The target is a DUF1398 family protein from Bacillaceae, or possibly one domain of it. The site combines a helix near the N-terminus, neighboring strands and loops, and a helix farther along the chain. The binder is a nanobody, numbered sequentially rather than by an antibody scheme. All structures and binding effects here are computed, not measured.

Target: MLDELSQRGINEYEIEVATGQATYKGVYKEFKTDSQVNLVVSDNFNRKKVLAAIANISLPFLAFLQEIAEAGIVSYRVLIQEKKVLYLGARGEEIEEQLKI

Starting nanobody: EVQLLESGGGLVQPGGSLRLSCAASGRTDFIAIMAWFRQAPGKERELVSEIYSRGNSEYADSVKGRFTISRDNSKNTLYLQMNSLKPEDTAVYYCNALKLGKVYVETYWGQGTLVTVSS

Structure prediction before any mutation:
Amino acid sequence: MLDELSQRGINEYEIEVATGQATYKGVYKEFKTDSQVNLVVSDNFNRKKVLAAIANISLPFLAFLQEIAEAGIVSYRVLIQEKKVLYLGARGEEIEEQLKI
Amino acid sequence: EVQLLESGGGLVQPGGSLRLSCAASGRTDFIAIMAWFRQAPGKERELVSEIYSRGNSEYADSVKGRFTISRDNSKNTLYLQMNSLKPEDTAVYYCNALKLGKVYVETYWGQGTLVTVSS
């Protein structure tokens, strides 16, 4: 899955949670997708709620975005080579997830 | 899941044109990238062109100026207009889609359509 992005020259991508817009970045390319949703990100960061959404591996993507928006996540970055995800709250809160291979 | 179905391949003389189509069906929400790849006999599969959801596109150097990628978002259909075809363009052409997932992307491939450019 992530290997296929790496083969296309993409090193990371970032999701804006309110819109579902993705920015894909590599050495020689960068592009953005369209906004596909209009979610409200909560002012109240909730670490436990973020971790619960992460742990629920069966969530559809829209439901996942809804849950982390309600938990106060503004954006997240997928770092493909490092196999990790960095979740950001509005006041600089951070949660790191290590992806399993 | 997404299903991709290519059409429009065939035999054409050098200098001719073909238009490939790829119909996407199923759960097509959050498709970020659609692309055409090709694989000639004895060669590795290579990216021909890709188009992003905002409509901007990129091309392999070998096809720039001759091929045009486009999509009809209302029909979830990807096109490749191939002009000024050369024998080197002979290959099986594959439709490809990347769909956003939670912390990964989902990759989908069509079965391919053969393009033969022969004098």
């Amino acid at each position: 899955m992530l290997d296929e992005l790496s083969q296309r020259g993409i090193n990371e991508y970032e999701i804006e949670v309110a819109t579902g817009q993705a920015t894909y970045k590599g050495v020689y390319k960068e592009f953005k997708t369209d906004s596909q949703v209009n979610l409200v990100v909560s002012d109240n960061f909730n670490r436990k709620k973020v971790l619960a959404a992460i742990a629920n591996i069966s969530l559809p993507f829209l439901a996942f975005l809804q849950e982390i928006a309600e938990a106060g996540i503004v954006s997240y970055r997928v770092l493909i080579q490092e196999k990790k995800v960095l979740y950001l709250g509005a006041r600089g809160e951070e949660i790191e997830e290590q992806l399993k291979i | 899941e997404v299903q991709l179905l290519e059409s429009g391949g065939g035999l054409v003389q050098p200098g001719g044109s073909l238009r490939l189509s790829c119909a996407a069906s199923g759960r097509t929400d959050f498709i970020a990238i659609m692309a055409w790849f090709r694989q000639a006999p004895g060669k590795e599969r290579e990216l021909v062109s890709e188009i992003y959801s905002r409509g901007n596109s990129e091309y392999a150097d070998s096809v720039k100026g001759r091929f045009t990628i486009s999509r009809d978002n209302s029909k979830n259909t990807l096109y490749l207009q191939m002009n000024s075809l050369k024998p080197e363009d002979t290959a099986v052409y594959y439709c490809n889609a990347l769909k956003l997932g939670k912390v990964y992307v989902e990759t989908y491939w069509g079965q391919g359509t053969l393009v033969t450019v022969s004098s």

Each mutant is compared with the parent sequence, the best nanobody so far, and leaves it unchanged unless stated otherwise.

## Y52Q + V103I

Predicted binding is about the same. In CDR2, glutamine rests against target F31 as tyrosine did. In CDR3, isoleucine keeps valine's hydrophobic contacts with target V85 and L99 and adds a backbone hydrogen bond to target Y13.

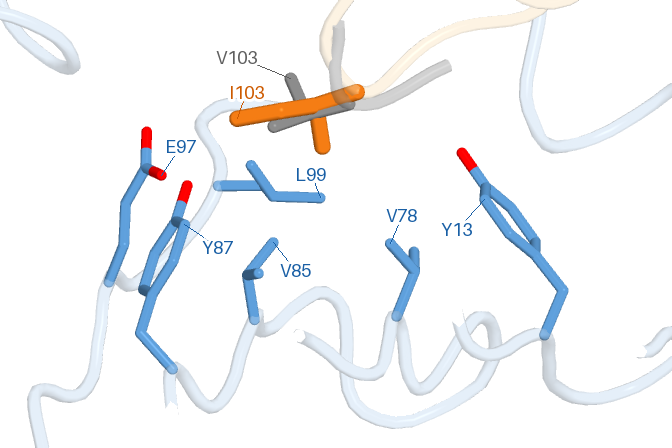
V103I near target Y13, V85 and L99, with the old side chain gray, the new one orange and target residues blue. Here and below, any dashes link polar atoms that lie close in one sampled model; only those that persist from model to model count as bonds in the text.

## E50Y + K102G

Predicted affinity decreases, and no reliable complex emerges. E50 in CDR2 formed salt bridges with target R8 and K29, which tyrosine cannot replace. K102 in CDR3 lay against target I54 and F64 and hydrogen-bonded to the target backbone. Either loss could matter.

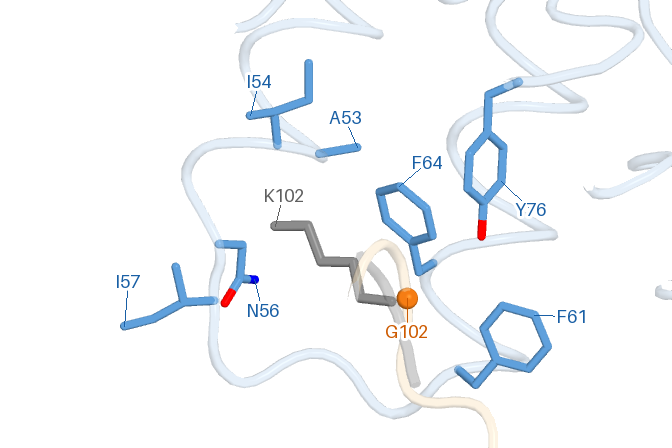
K102G with target A53, I54, F64 and Y76.

## K102P

This mutant is expected to be a stronger binder and becomes the parent sequence. Proline gives up lysine's hydrogen bonds to the backbone of target A53 and I54, but nestles against target I57 and F64 and keeps its own backbone bond to target Y76. A compact ring may suit this hydrophobic patch while stiffening CDR3.

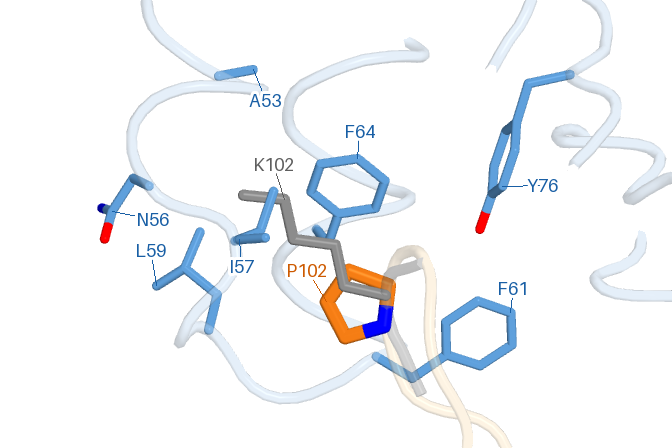
K102P beside target I57, F64 and Y76.

## N96D

Predicted affinity holds steady. At the base of CDR3, a hydrogen bond to target R8 becomes a salt bridge. Burying a charge has a cost, which may cancel the added attraction.

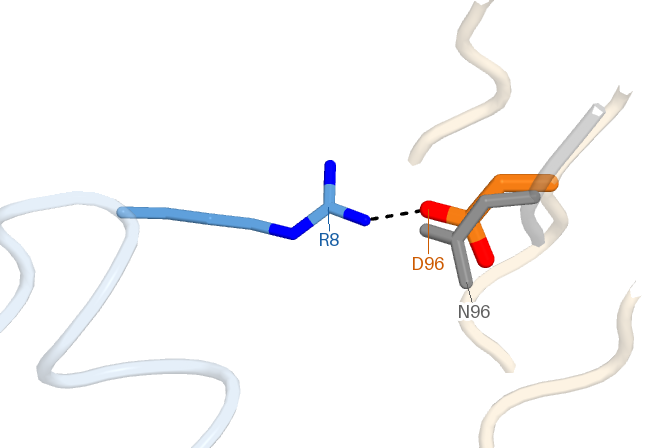
N96D and target R8.

## I33E

The calculation strongly disfavors this mutation and cannot place the binder with confidence. I33 in CDR1 lay against target F31, and a carboxylate is probably a poor partner for that nonpolar ring.

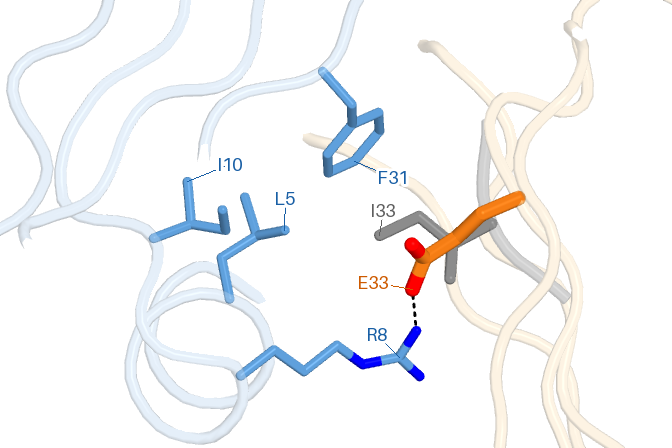
I33E among target L5, R8, I10 and F31.

## P102V + V105K

Predicted binding is much weaker, with no dependable binding mode. In CDR3, valine removes the proline ring beside target I57 and F64, while lysine puts a charge where V105 met target M1 and L5. The two effects cannot be separated.

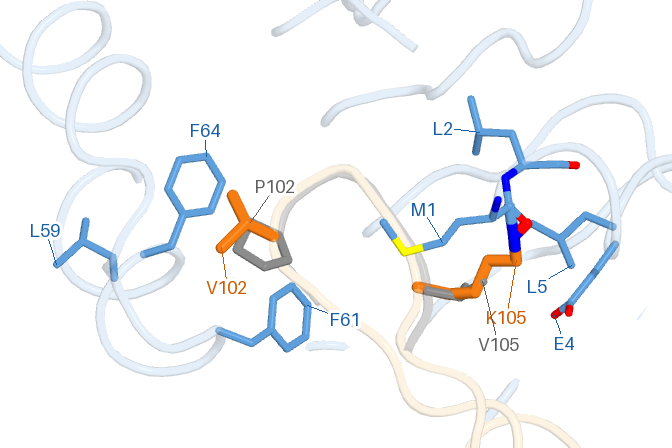
P102V + V105K with target M1, L5, F61 and F64.

## A35W

Predicted affinity drops sharply, and the binder's position becomes uncertain. A35, at the end of CDR1, only grazed target R8. There is probably too little room here for tryptophan.

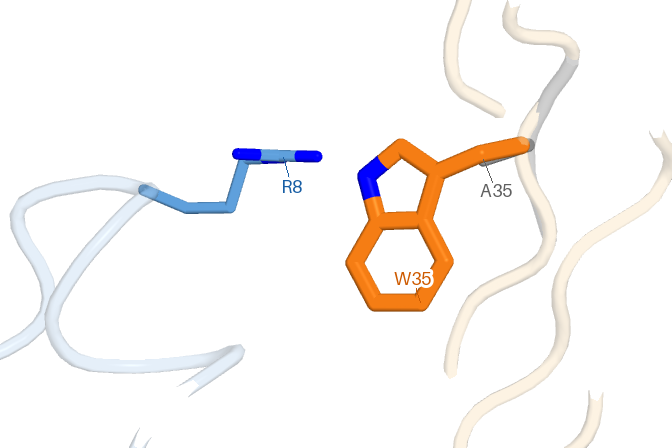
A35W next to target R8.

## L98W + T107R

The pair is expected to be a weaker binder, and no trustworthy complex is found. In CDR3, L98 leaned on target R8 and T107 on target E4. Arginine might seem a natural partner for E4, but either larger side chain could crowd the target's helix.

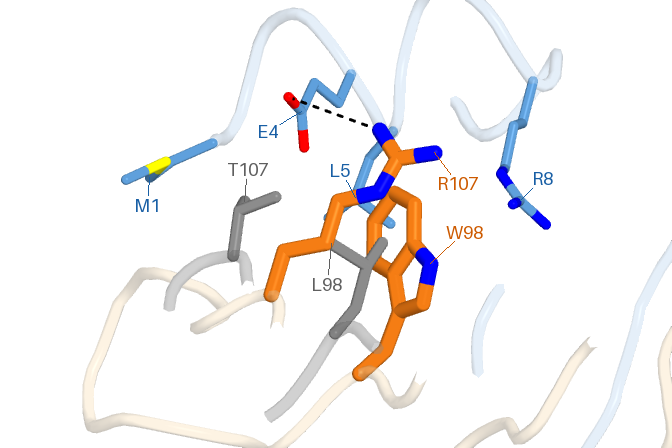
L98W + T107R with target M1, E4, L5 and R8.

## Y52P + S53G

Predicted affinity increases, and both mutations join the parent sequence. Proline retains the contact with target F31, while glycine largely gives up serine's contact with target T33. Next door, binder R54 gains a backbone-to-backbone hydrogen bond with target K32. Together, proline and glycine may shape the CDR2 turn to allow that pairing.

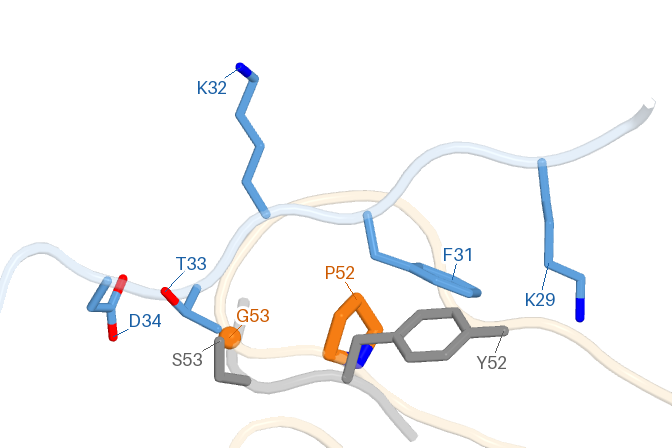
Y52P + S53G alongside target F31, K32, T33 and D34.

## P52W + N96D

This combination is disfavored by the calculation. Tryptophan still touches target F31, but binder R54 loses its backbone bond and packing with target K32. D96 forms a salt bridge with target R8 but sits near the like-charged target E4. Since N96D alone made little difference earlier, suspicion falls more on P52W.

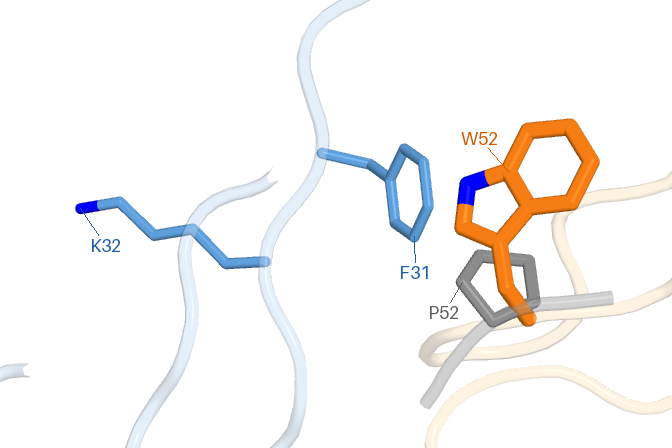
P52W near target F31 and K32.

## F30G

The mutant is expected to be a much weaker binder, with no convincing placement. F30 in CDR1 spanned target Q36, V37, F61 and L62. Glycine removes that whole side chain, suggesting the ring is a major anchor.

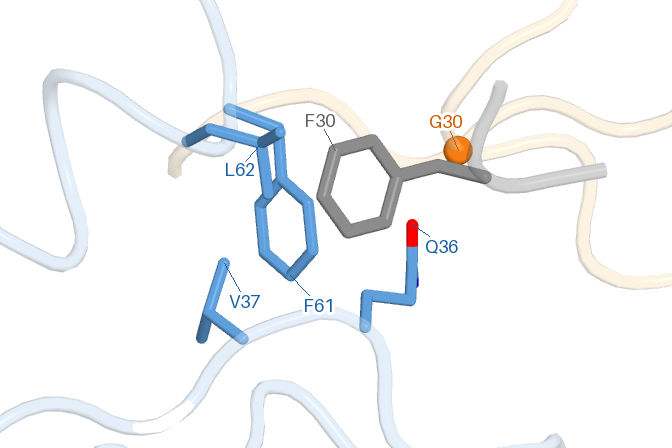
F30G with target Q36, V37, F61 and L62.

## E50D + P102A

Predicted binding is weaker. The shorter aspartate keeps the salt bridge to target K29 but loses the one to target R8. Alanine retains target F64 and Y76 as partners but no longer reaches target I57. Either shortfall could be responsible.

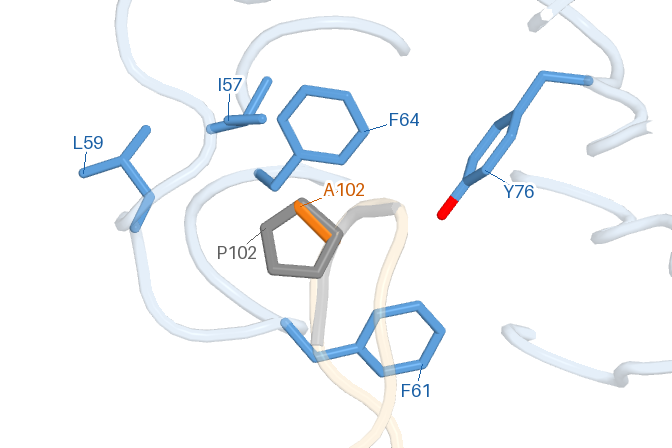
P102A with target I57, F64 and Y76.

## Y104F

Predicted affinity falls. This CDR3 residue loses its hydroxyl and settles against target M1 and L2, while the backbone hydrogen bond to target Y13 passes to binder V103. These contacts do not clearly explain the decline.

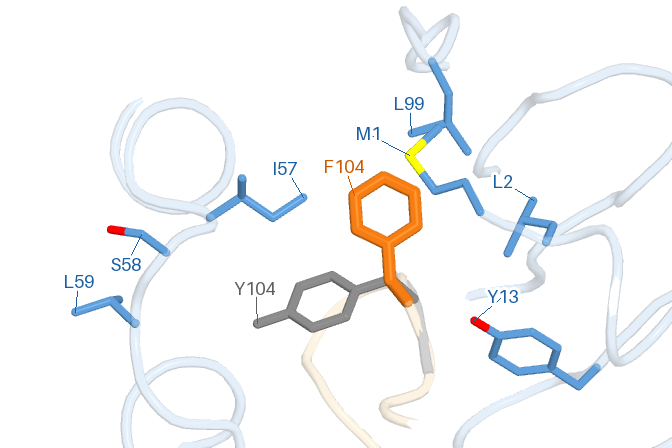
Y104F among target M1, L2 and Y13.

## F30Q + E58I

The calculation heavily disfavors this pair and leaves the binding mode unresolved. E58 in CDR2 only brushed target K29, whereas F30 covered a largely hydrophobic patch. Given the glycine result, losing the ring is the likelier cause.

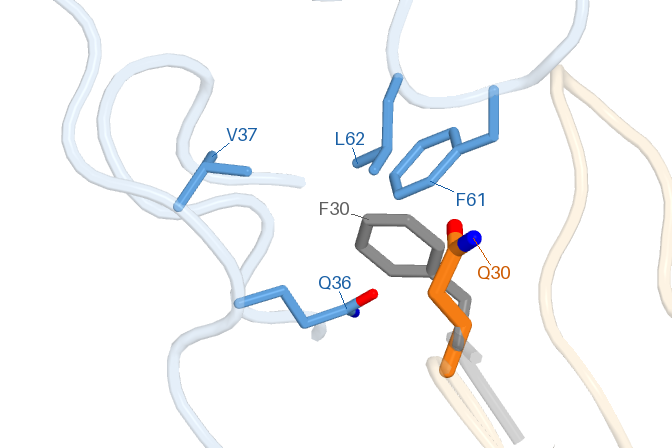
F30Q facing target Q36, V37, F61 and L62.

## R54K + V105Y

Predicted affinity decreases greatly. Lysine keeps the backbone bond to target K32 but loses arginine's salt bridge with target D34. Tyrosine makes new hydrogen bonds to the backbone of the target's N-terminal helix, yet binder V103 loses contact with target I57 and V85. The larger ring may displace CDR3, though the lost salt bridge could also contribute.

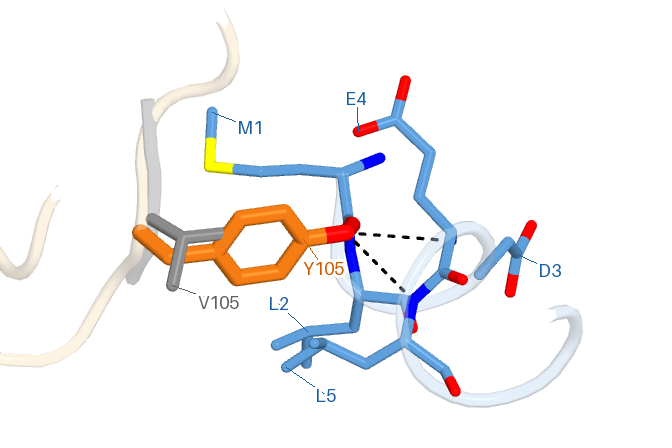
V105Y beside target M1, L2, E4 and L5.

## N56D

Predicted binding is essentially unchanged. Neither asparagine nor aspartate makes lasting contact with the target from this CDR2 position, which probably explains the tolerance.

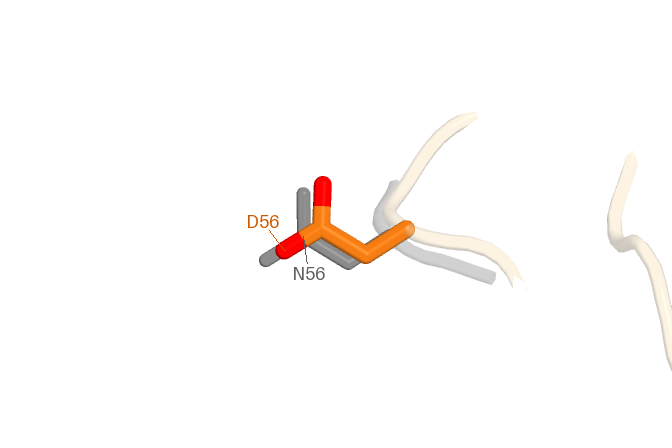
N56D, with no target residue close enough to draw.

## A32V + L100Q

This mutant is expected to be a much stronger binder and becomes the parent sequence. In CDR1, alanine touched target Y24, and valine also reaches target F31 and T33. In CDR3, leucine lay against target Y24 and F61. Glutamine keeps F61, adds packing with target Y13 and I15, and hydrogen-bonds to both tyrosines. Fuller packing and satisfied polar groups plausibly both help, but neither mutation is tested alone.

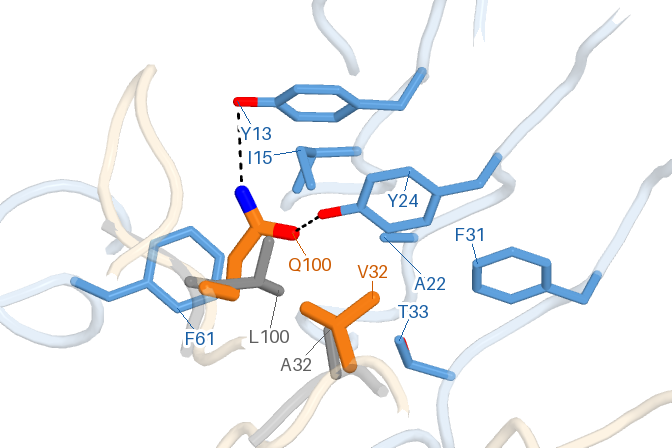
A32V + L100Q among target Y13, I15, Y24, F31, T33 and F61.

## D29E + P102S

The calculation shows no clear preference. Position 29 in CDR1 only skims target Q36 either way. Serine loses proline's contact with target F61 but keeps F64 and hydrogen-bonds to the backbone of target I57. Binder Q100 loses its bond to target Y13, so gains and losses may balance.

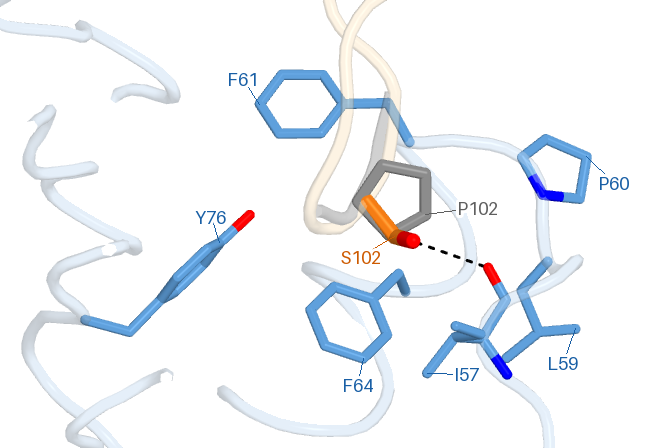
P102S with target I57, F61, F64 and Y76.

## T107E

Predicted affinity stays level. Threonine's hydrogen bond to target E4 gives way to two neighboring negative charges. Binder L98 and P102 regain contacts with target R8 and I57, respectively, which may compensate.

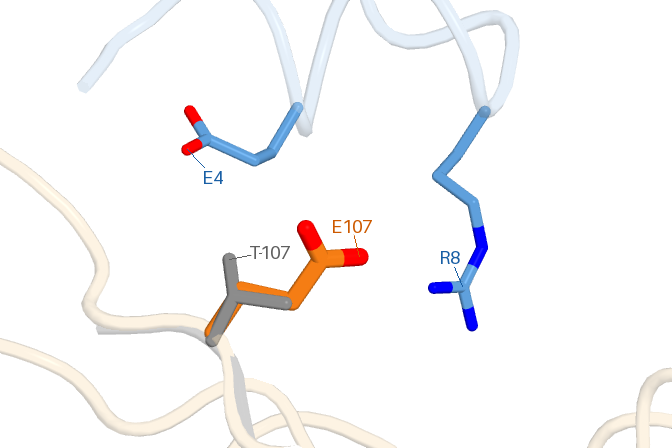
T107E near target E4 and R8.

## What this target wants

The best design carries A32V + Y52P + S53G + L100Q + K102P. Its predicted binding is much stronger than the starting nanobody's, and its interface is modelled with confidence.

Final nanobody: EVQLLESGGGLVQPGGSLRLSCAASGRTDFIVIMAWFRQAPGKERELVSEIPGRGNSEYADSVKGRFTISRDNSKNTLYLQMNSLKPEDTAVYYCNALKQGPVYVETYWGQGTLVTVSS

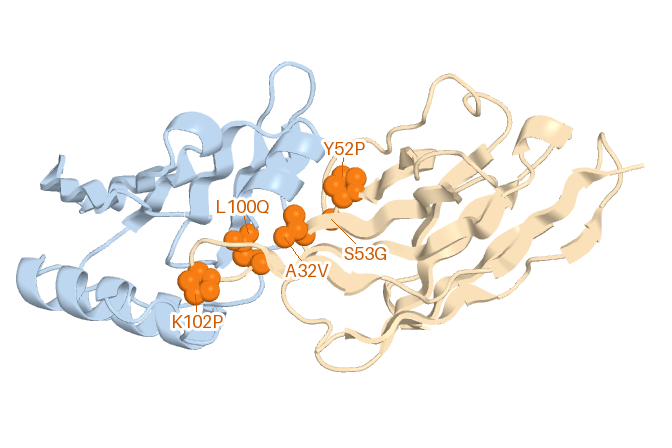
The final complex, with the target pale blue, the binder pale orange and side chains that differ from the start as orange spheres.

In CDR1, the predictions favor an aromatic F30 over target V37, F61 and L62, a nonpolar I33 against target F31, and a small residue at 35. V32 against target Y24, F31 and T33 is favored together with CDR3's Q100, whose amide meets target Y13 and Y24.

In CDR2, they favor P52 with G53, accompanied by a backbone bond from R54 to target K32. Glutamate at 50 is long enough to bridge target R8 and K29, although its replacements appear only in pairs.

In CDR3, they favor proline over lysine at 102 beside target F64, with serine tolerated in one pairing, and tyrosine over phenylalanine at 104. Compact hydrophobic residues at 103 and 105 cover target V85, L99 and L5.

The predictions argue against removing the F30 ring, charging position 33 or adding bulk at 35. Less certainly, they also discourage large side chains at 98 and 105, facing the target's N-terminal helix. Adding a negative charge at 56, 96 or 107 brings no predicted gain.